Q: What is the target, and where is its site?

A: It is a DUF4440 domain-containing protein from Halioglobus sp., possibly just one domain. The site spans helices, strands and adjoining loops.

Target: MDQSHHKVLESQERELVSPDSRKNRSRIAELLADNFEEYGSSGKVFRKSDVLASLGSSVNYSLTDFSFRDIAKGITLVKYRSQTEGQVALRSSIWVQSEGNWRLLHHQATVVPHAT

Starting nanobody: QVQLVESGGGLVQPGGSLRLSCVDSRSFLGYFNSNWYRQAPGKERELVAALRLDGSTKYADSVKGRFTISRDNAKNTVYLQMRDLKPEDTAVYYCNLFNPTGLVTFPWGQGTQVTVSS

In silico complex, binder last:
């Protein structure tokens, strides 16, 4: 299959939530931009240090329906669906390329209204 | 680091009641779903009750009508009120915060033991 950056970005999204990958603090830190921000559903803003402080724990997500929009050279919007513990969210991420590496700049998601 | 401390477990007779508490020293309760789980010996940890940010709740079928989850954000505490306890409810009970939308996750605490026996 091709070597497009879209497949790299999907793999990196999966790394960020994977229990095994989250055991590697150095790798997770490489995937996050220094000025990374996440807008939480409560309105709280989380930063790179918050994610790194949470390593040692994880949640098993089912990630599906990936789509990609290249906004500019080295800037890609990634969208996908996640499901875990009976909750579904539609997610968006902005990835930026720096020094040959893709780093997550921004993440947020909208919870799909409660389903049984 | 987020630290969640469970308490309130103990030995009770069938039909008895207990109220479990979970204190979050870093005050994250208002920003995430609050869940109670349990793990009996030799079994996988299972979700018992969830209190979501929108105020909706979810309960395992085995505890519906007997258990109630609630939260007091001012005290940074989530509760599990257990009534009509049965031997099958014997387990270590854990609370945790659940982030349905993002990358921040939370380590498990030590849990609190609930033992229901005659």
């Amino acid at each position: 299959m091709d070597q497009s950056h879209h497949k790299v970005l999907e793999s990196q999204e999966r790394e960020l939530v994977s229990p095994d990958s989250r055991k590697n603090r150095s790798r997770i830190a490489e995937l996050l931009a220094d000025n990374f921000e996440e807008y939480g559903s409560s309105g709280k803003v989380f930063r790179k240090s918050d994610v790194l402080a949470s390593l040692g724990s994880s949640v098993n997500y089912s990630l599906t329906d990936f789509s990609f929009r290249d906004i500019a050279k080295g800037i890609t919007l990634v969208k996908y669906r996640s499901q875990t513990e009976g909750q579904v969210a539609l997610r968006s991420s902005i990835w930026v390329q720096s020094e040959g590496n893709w780093r997550l700049l921004h993440h947020q998601a909208t919870v799909v209204p409660h389903a049984t | 680091q987020v630290q969640l401390v469970e308490s309130g477990g103990g030995l009770v007779q069938p039909g008895g009641s207990l109220r479990l508490s979970c204190v979050d020293s870093r005050s994250f309760l208002g920003y995430f779903n609050s869940n109670w789980y349990r793990q009996a010996p030799g079994k996988e940890r299972e979700l018992v009750a969830a209190l979501r940010l929108d105020g909706s709740t979810k309960y395992a079928d085995s505890v519906k009508g007997r258990f109630t989850i609630s939260r007091d954000n001012a005290k940074n505490t989530v509760y599990l009120q257990m009534r009509d306890l049965k031997p099958e409810d014997t387990a270590v009970y854990y609370c945790n915060l659940f982030n349905p939308t993002g990358l921040v996750t939370f380590p498990w605490g030590q849990g609190t033991q609930v033992t229901v026996s005659s």

Numbering is sequential along each chain. Structures and binding changes are computed predictions, unconfirmed by measurement. Each mutant is compared with the baseline, the best design so far.

Q: Binder R52 touches target Q87 and H114, F98 packs on target V59, T84, E85 and Q87, and L103 on target L16 and V51. Is binding up, down or flat after R52K, F98Y and L103V?

A: Sharply down, by prediction. No reliable pose emerges, and the three mutations cannot be judged separately.

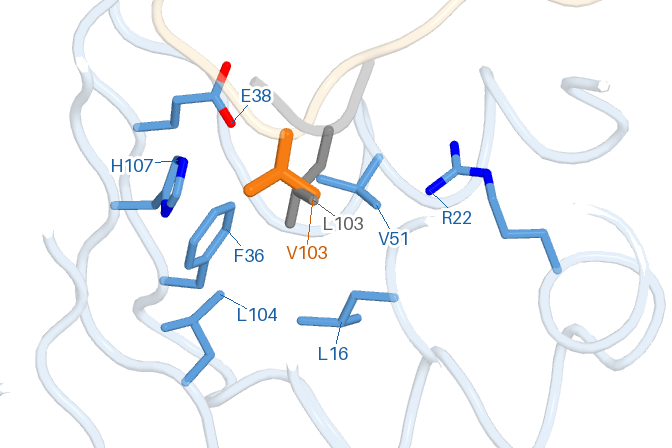
L103V near target L16 and V51, with the old side chain gray, the new orange and target residues blue. Throughout, dashed lines are the polar contacts of just the one model drawn; the discussion ignores those that don't recur across predictions.

Q: Binder F28 rests on target K44, while T101 packs on target A109 and hydrogen-bonds through its backbone to target R91 and H107. Is the binder improved by F28M with T101L?

A: It appears not; predicted binding worsens. The pose is uncertain, and either mutation could be responsible.

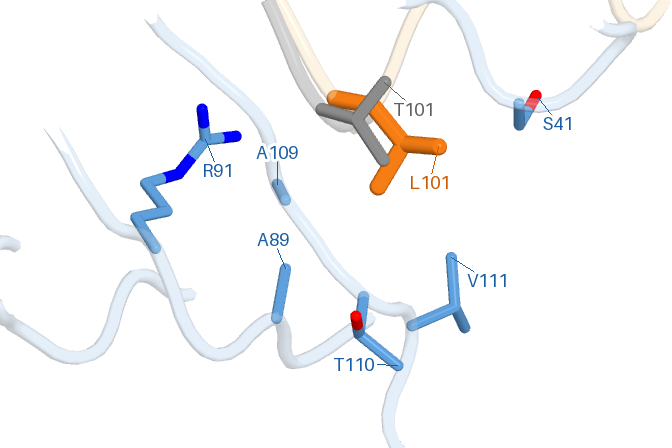
T101L near target R91 and A109.

Q: Besides its packing, binder L103 makes backbone hydrogen bonds to target R22 and E38. Is L103K an upgrade or a downgrade?

A: A large predicted downgrade, with no dependable pose. Burying a charge beside the target's greasy L16 and V51 is probably costly.

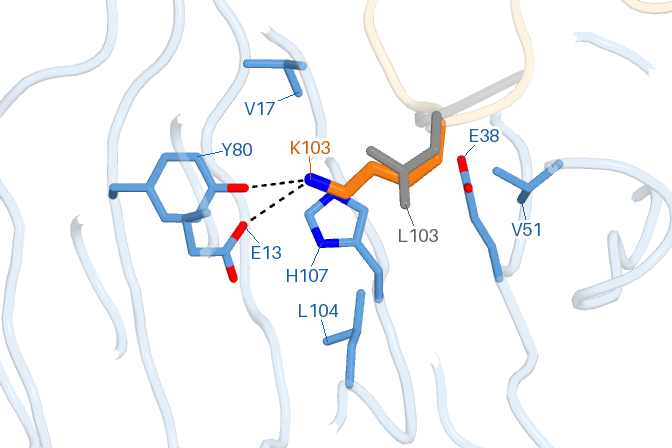
L103K near target E38 and V51.

Q: Next to that leucine in CDR3, V104 touches target F46, D50 and V51. With L103F and V104P, should we expect improvement?

A: Yes, improvement is expected, and this becomes the baseline. F103 keeps leucine's contacts and adds target V17, L104 and H107, while P104 retains target F46 and V51. The ring may fill the pocket better and proline may stiffen the loop, but neither is isolated.

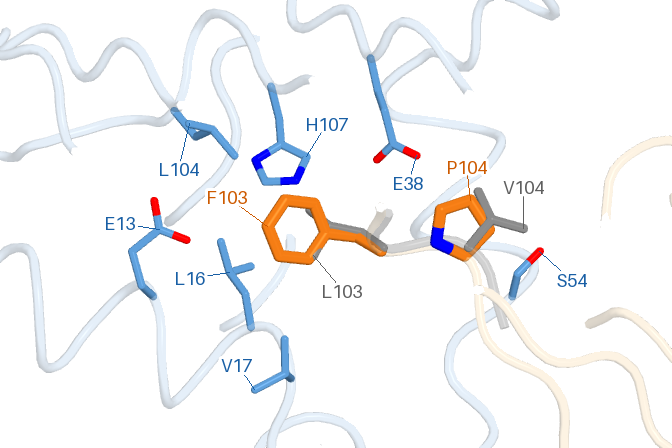
L103F and V104P near target L16, V17 and L104.

Q: Binder Y31 packs on target S42 and K44, F98 retains its four partners, and F106 hydrogen-bonds through its backbone to target G56 and S58. Would Y31F, F98L and F106L be worth keeping?

A: No, predicted binding declines steeply, and the placement is unreliable. Losing two aromatic rings and a hydroxyl at once obscures the cause.

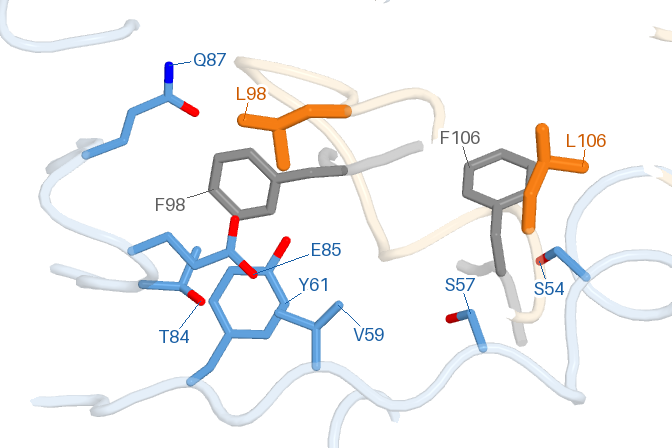
F98L and F106L near target S57, V59 and E85.

Q: Binder F103 sits in the pocket around target L16, V17 and V51. Would F103W bind better or worse?

A: Much worse in the prediction, with no trustworthy pose. Tryptophan's double ring is probably too large for the pocket.

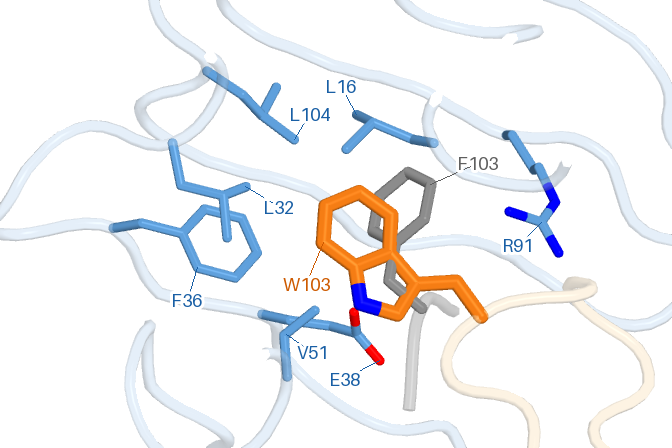
F103W laid onto the baseline pose, near target L16, F36 and V51.

Q: Binder T101 touches target H107 and A109, F98 lies against target V59 and E85, and F103 occupies the pocket. Where does binding go after F98Y, T101S and F103L?

A: Far down, as computed, and the pose is unresolved. Leucine presumably gives up pocket contacts, though the other mutations may contribute.

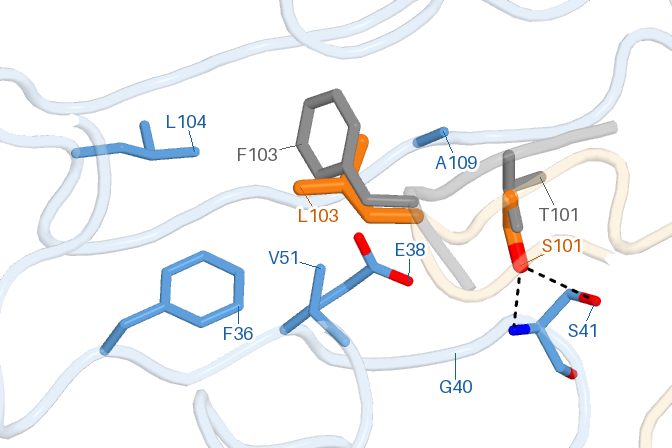
F103L and T101S near target V51 and A109.

Q: Binder N99 makes a backbone hydrogen bond to target Y61. Does N99G improve the binder?

A: It appears not; predicted binding worsens greatly, without a settled pose. Glycine could make the same bond, so the contacts do not explain this. Asparagine may support the loop's shape.

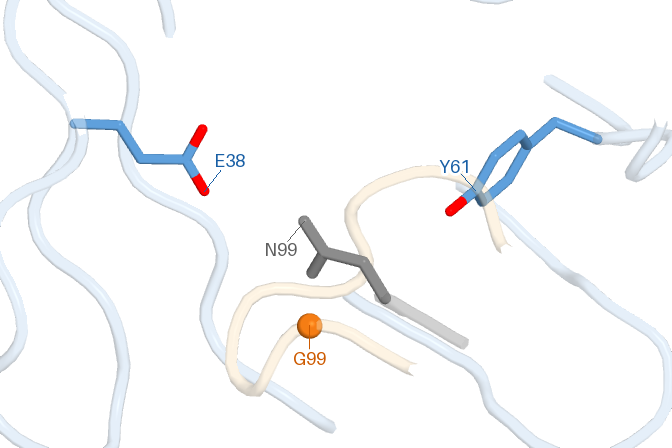
N99G near target E38 and Y61.

Q: Binder G102 grazes target E38, Y61, R91 and H107, and binder P107 rests on target G56. Is G102Y with P107Y an upgrade or a downgrade?

A: A severe predicted downgrade, with no clear placement. Tyrosine may not fit where glycine sat, although losing the proline could also matter.

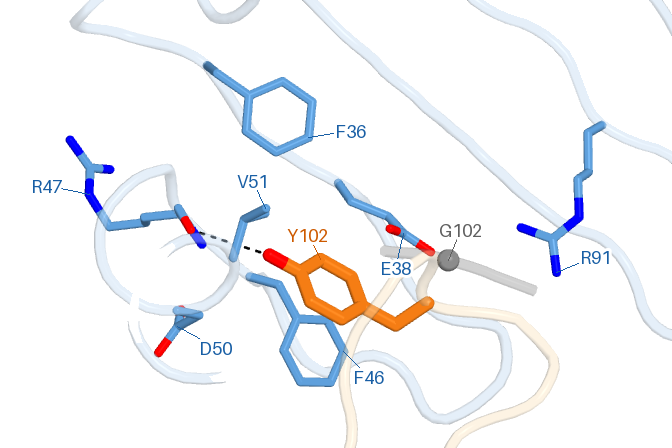
G102Y near target E38, F46 and R91.

Q: Binder F28 now contacts target F46, and F103's backbone bonds to target R22 and E38. Should we expect a gain from F28Y and F103P?

A: No, expect a large decline; the modelled pose is doubtful. Proline lacks both the aromatic ring and a backbone NH, a plausible cause, though F28Y is not excluded.

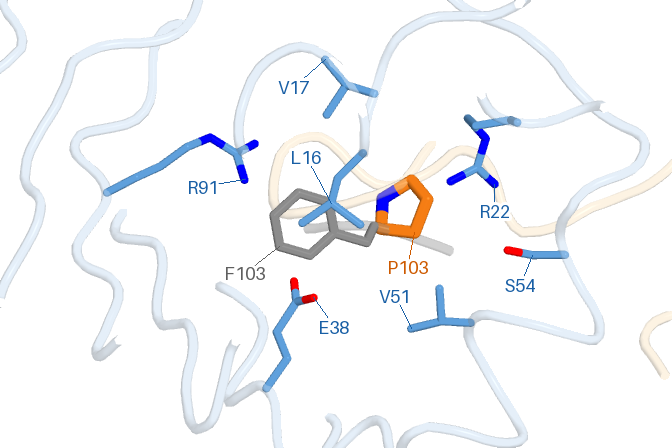
F103P near target L16, R22 and E38.

Q: Binder P104 packs on target F46 and V51, F98 on its four partners, and F106 bonds to target G56 and S58. Are F98H, P104Y and F106H worth adopting?

A: No, computed binding declines. Y104 touches target E38, F46, D50 and S54, and H106's backbone bond goes to target S57. H98 keeps only target V59, and that thinner packing may contribute.

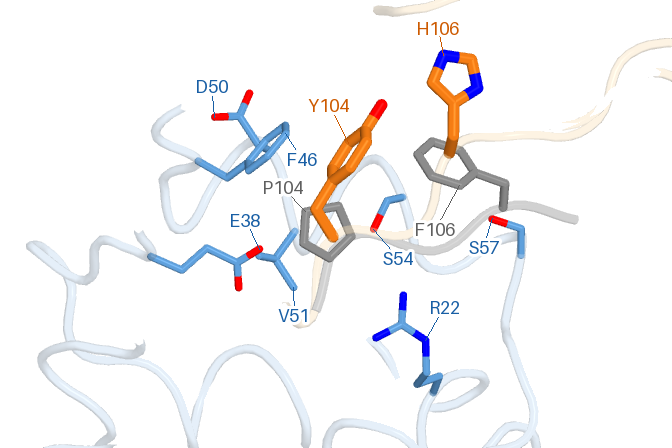
P104Y and F106H near target F46, D50 and S57.

Q: Binder Y31, in CDR1, lies against target S42 and K44. Would Y31F alone bind better or worse?

A: Worse, by prediction. Phenylalanine keeps both contacts, but elsewhere binder N33 loses its hydrogen bond to target Q87, and F98 leaves target V59. The hydroxyl may help position the binder, though its local contacts do not show how.

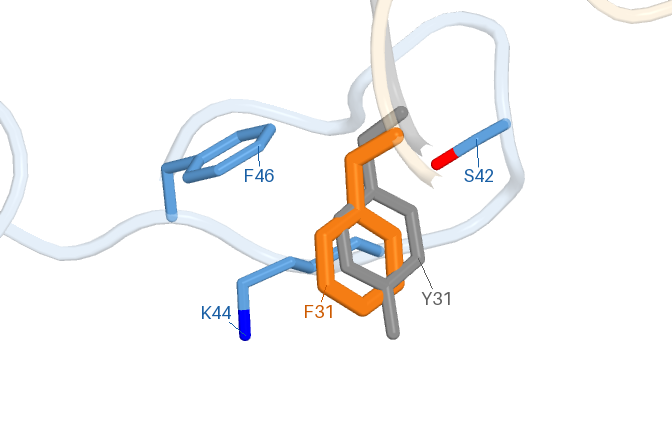
Y31F near target S42 and K44.

Q: Binder R26 packs on target A53, and F106's backbone bonds to target G56 and S58. Up, down or flat after R26A and F106M?

A: Predicted binding is far down. A26 makes no lasting contact, M106 only brushes the target loop, and binder V2 loses its backbone bond to target A53. Either large side chain may have braced this edge.

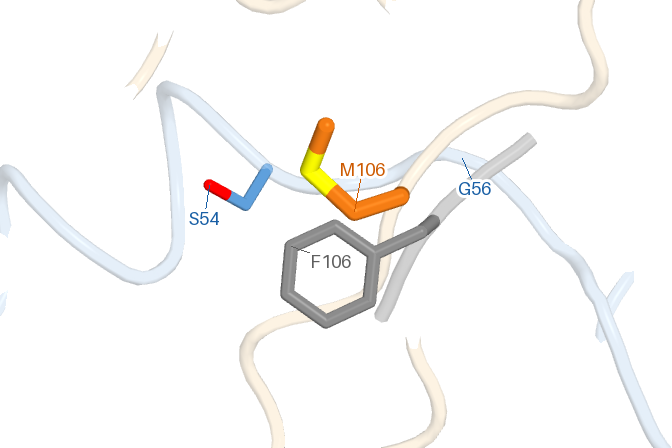
F106M near target S54 and G56.

Q: Binder N99 meets target Y61 through its backbone. Is the binder improved by N99M?

A: It appears not; modelled binding drops heavily, with no credible pose. Since glycine also fares badly, asparagine's short polar side chain probably matters, perhaps by organizing CDR3.

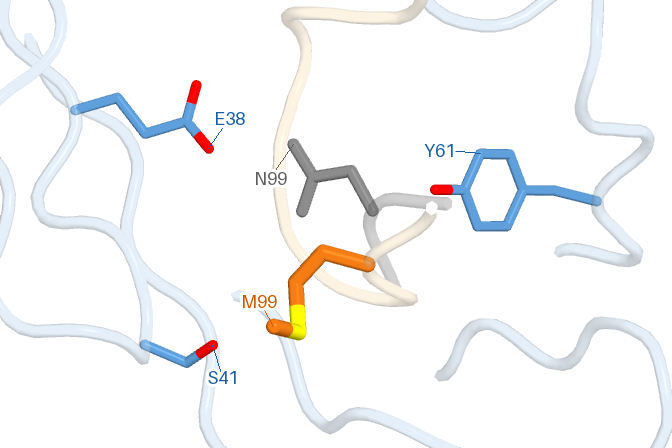
N99M near target S41 and Y61.

Q: Binder Y31 touches target S42 and K44, L53 skims target S41 and S42, and P104 packs on target F46 and V51. Are Y31A, L53T and P104Y an upgrade or a downgrade?

A: A predicted downgrade. A31 keeps only target K44, and T53 has no steady partner. Y104 adds contacts, but binder V2 loses target A53 and S54, as in the other P104Y mutant. Tyrosine may displace that edge, though it is never isolated.

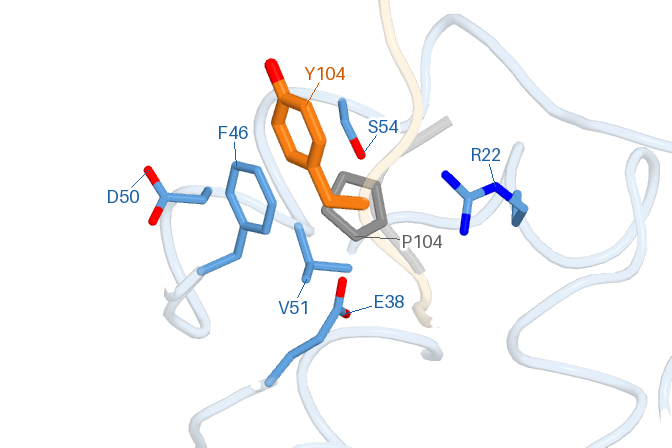
P104Y near target F46, D50 and S54.

Q: Binder R26 touches target A53, T101 touches target H107 and A109, and T105 hydrogen-bonds to target R22, S54 and G56. Should we expect improvement from R26W, T101S and T105N?

A: Yes, improvement is expected, making this the baseline. W26 just reaches target D50, S101 keeps only its backbone bond to target H107, and N105 holds target S54 and G56. Binder P100 gains target V111 but loses its bond to target R91. These contacts do not explain the gain or single out a mutation.

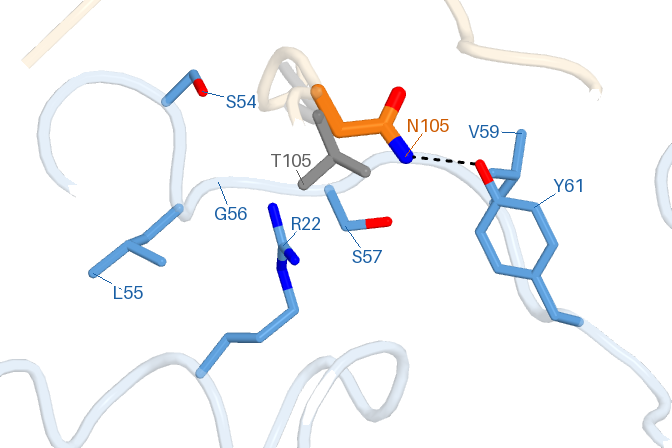
T105N near target R22, S54 and G56.

Q: Binder F98 packs on target V59, T84, E85 and Q87, and F103 fills the pocket. Would F98R with F103L be worth keeping?

A: No, predicted binding falls sharply, and the pose is indeterminate. Arginine might pair with target E85, but losing one or both rings probably costs more.

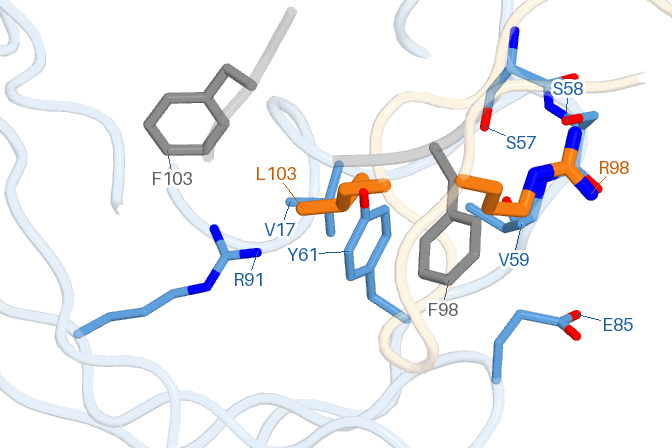
F103L and F98R laid onto the baseline pose, near target V17, V59 and E85.

Q: Binder S101 makes a backbone bond to target H107. Would S101Q bind better or worse?

A: Better, by prediction, and it is carried forward. Q101 keeps that bond, adds one to target R91, packs on target A109 and V111, and hydrogen-bonds to A109's backbone. Its length and polar tip likely suit this strand surface.

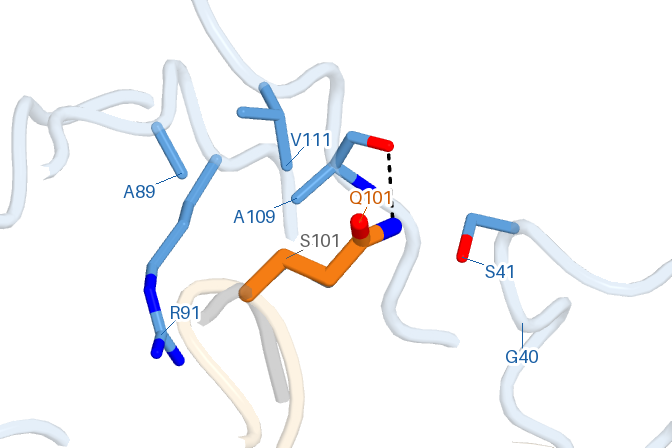
S101Q near target R91, A109 and V111.

Q: Which design is best overall?

A: The one carrying R26W, T101Q, L103F, V104P and T105N. It is predicted to bind far better than the start, with a confidently modelled interface.

Final nanobody: QVQLVESGGGLVQPGGSLRLSCVDSWSFLGYFNSNWYRQAPGKERELVAALRLDGSTKYADSVKGRFTISRDNAKNTVYLQMRDLKPEDTAVYYCNLFNPQGFPNFPWGQGTQVTVSS

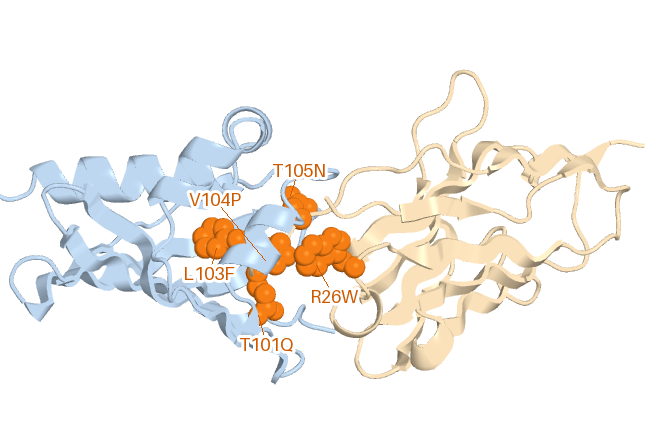
The final complex, with the target pale blue, the binder pale orange and changed side chains as orange spheres.

Q: What does this target want from a binder?

A: The predictions favor an interface carried by CDR3. They favor phenylalanine at binder 103 in the pocket of target L16, V17, V51 and L104, glutamine at 101 reaching target A109 and V111, and asparagine at 99. In CDR1, tyrosine is preferred to phenylalanine at 31.

Binder W26, F98, G102, P104, N105 and F106 belong to the best design, but their evidence comes only from combined mutations. The predictions favor preserving CDR3's backbone bonds to target R22, E38, R91 and H107, and avoiding lysine or tryptophan at 103 and glycine or methionine at 99.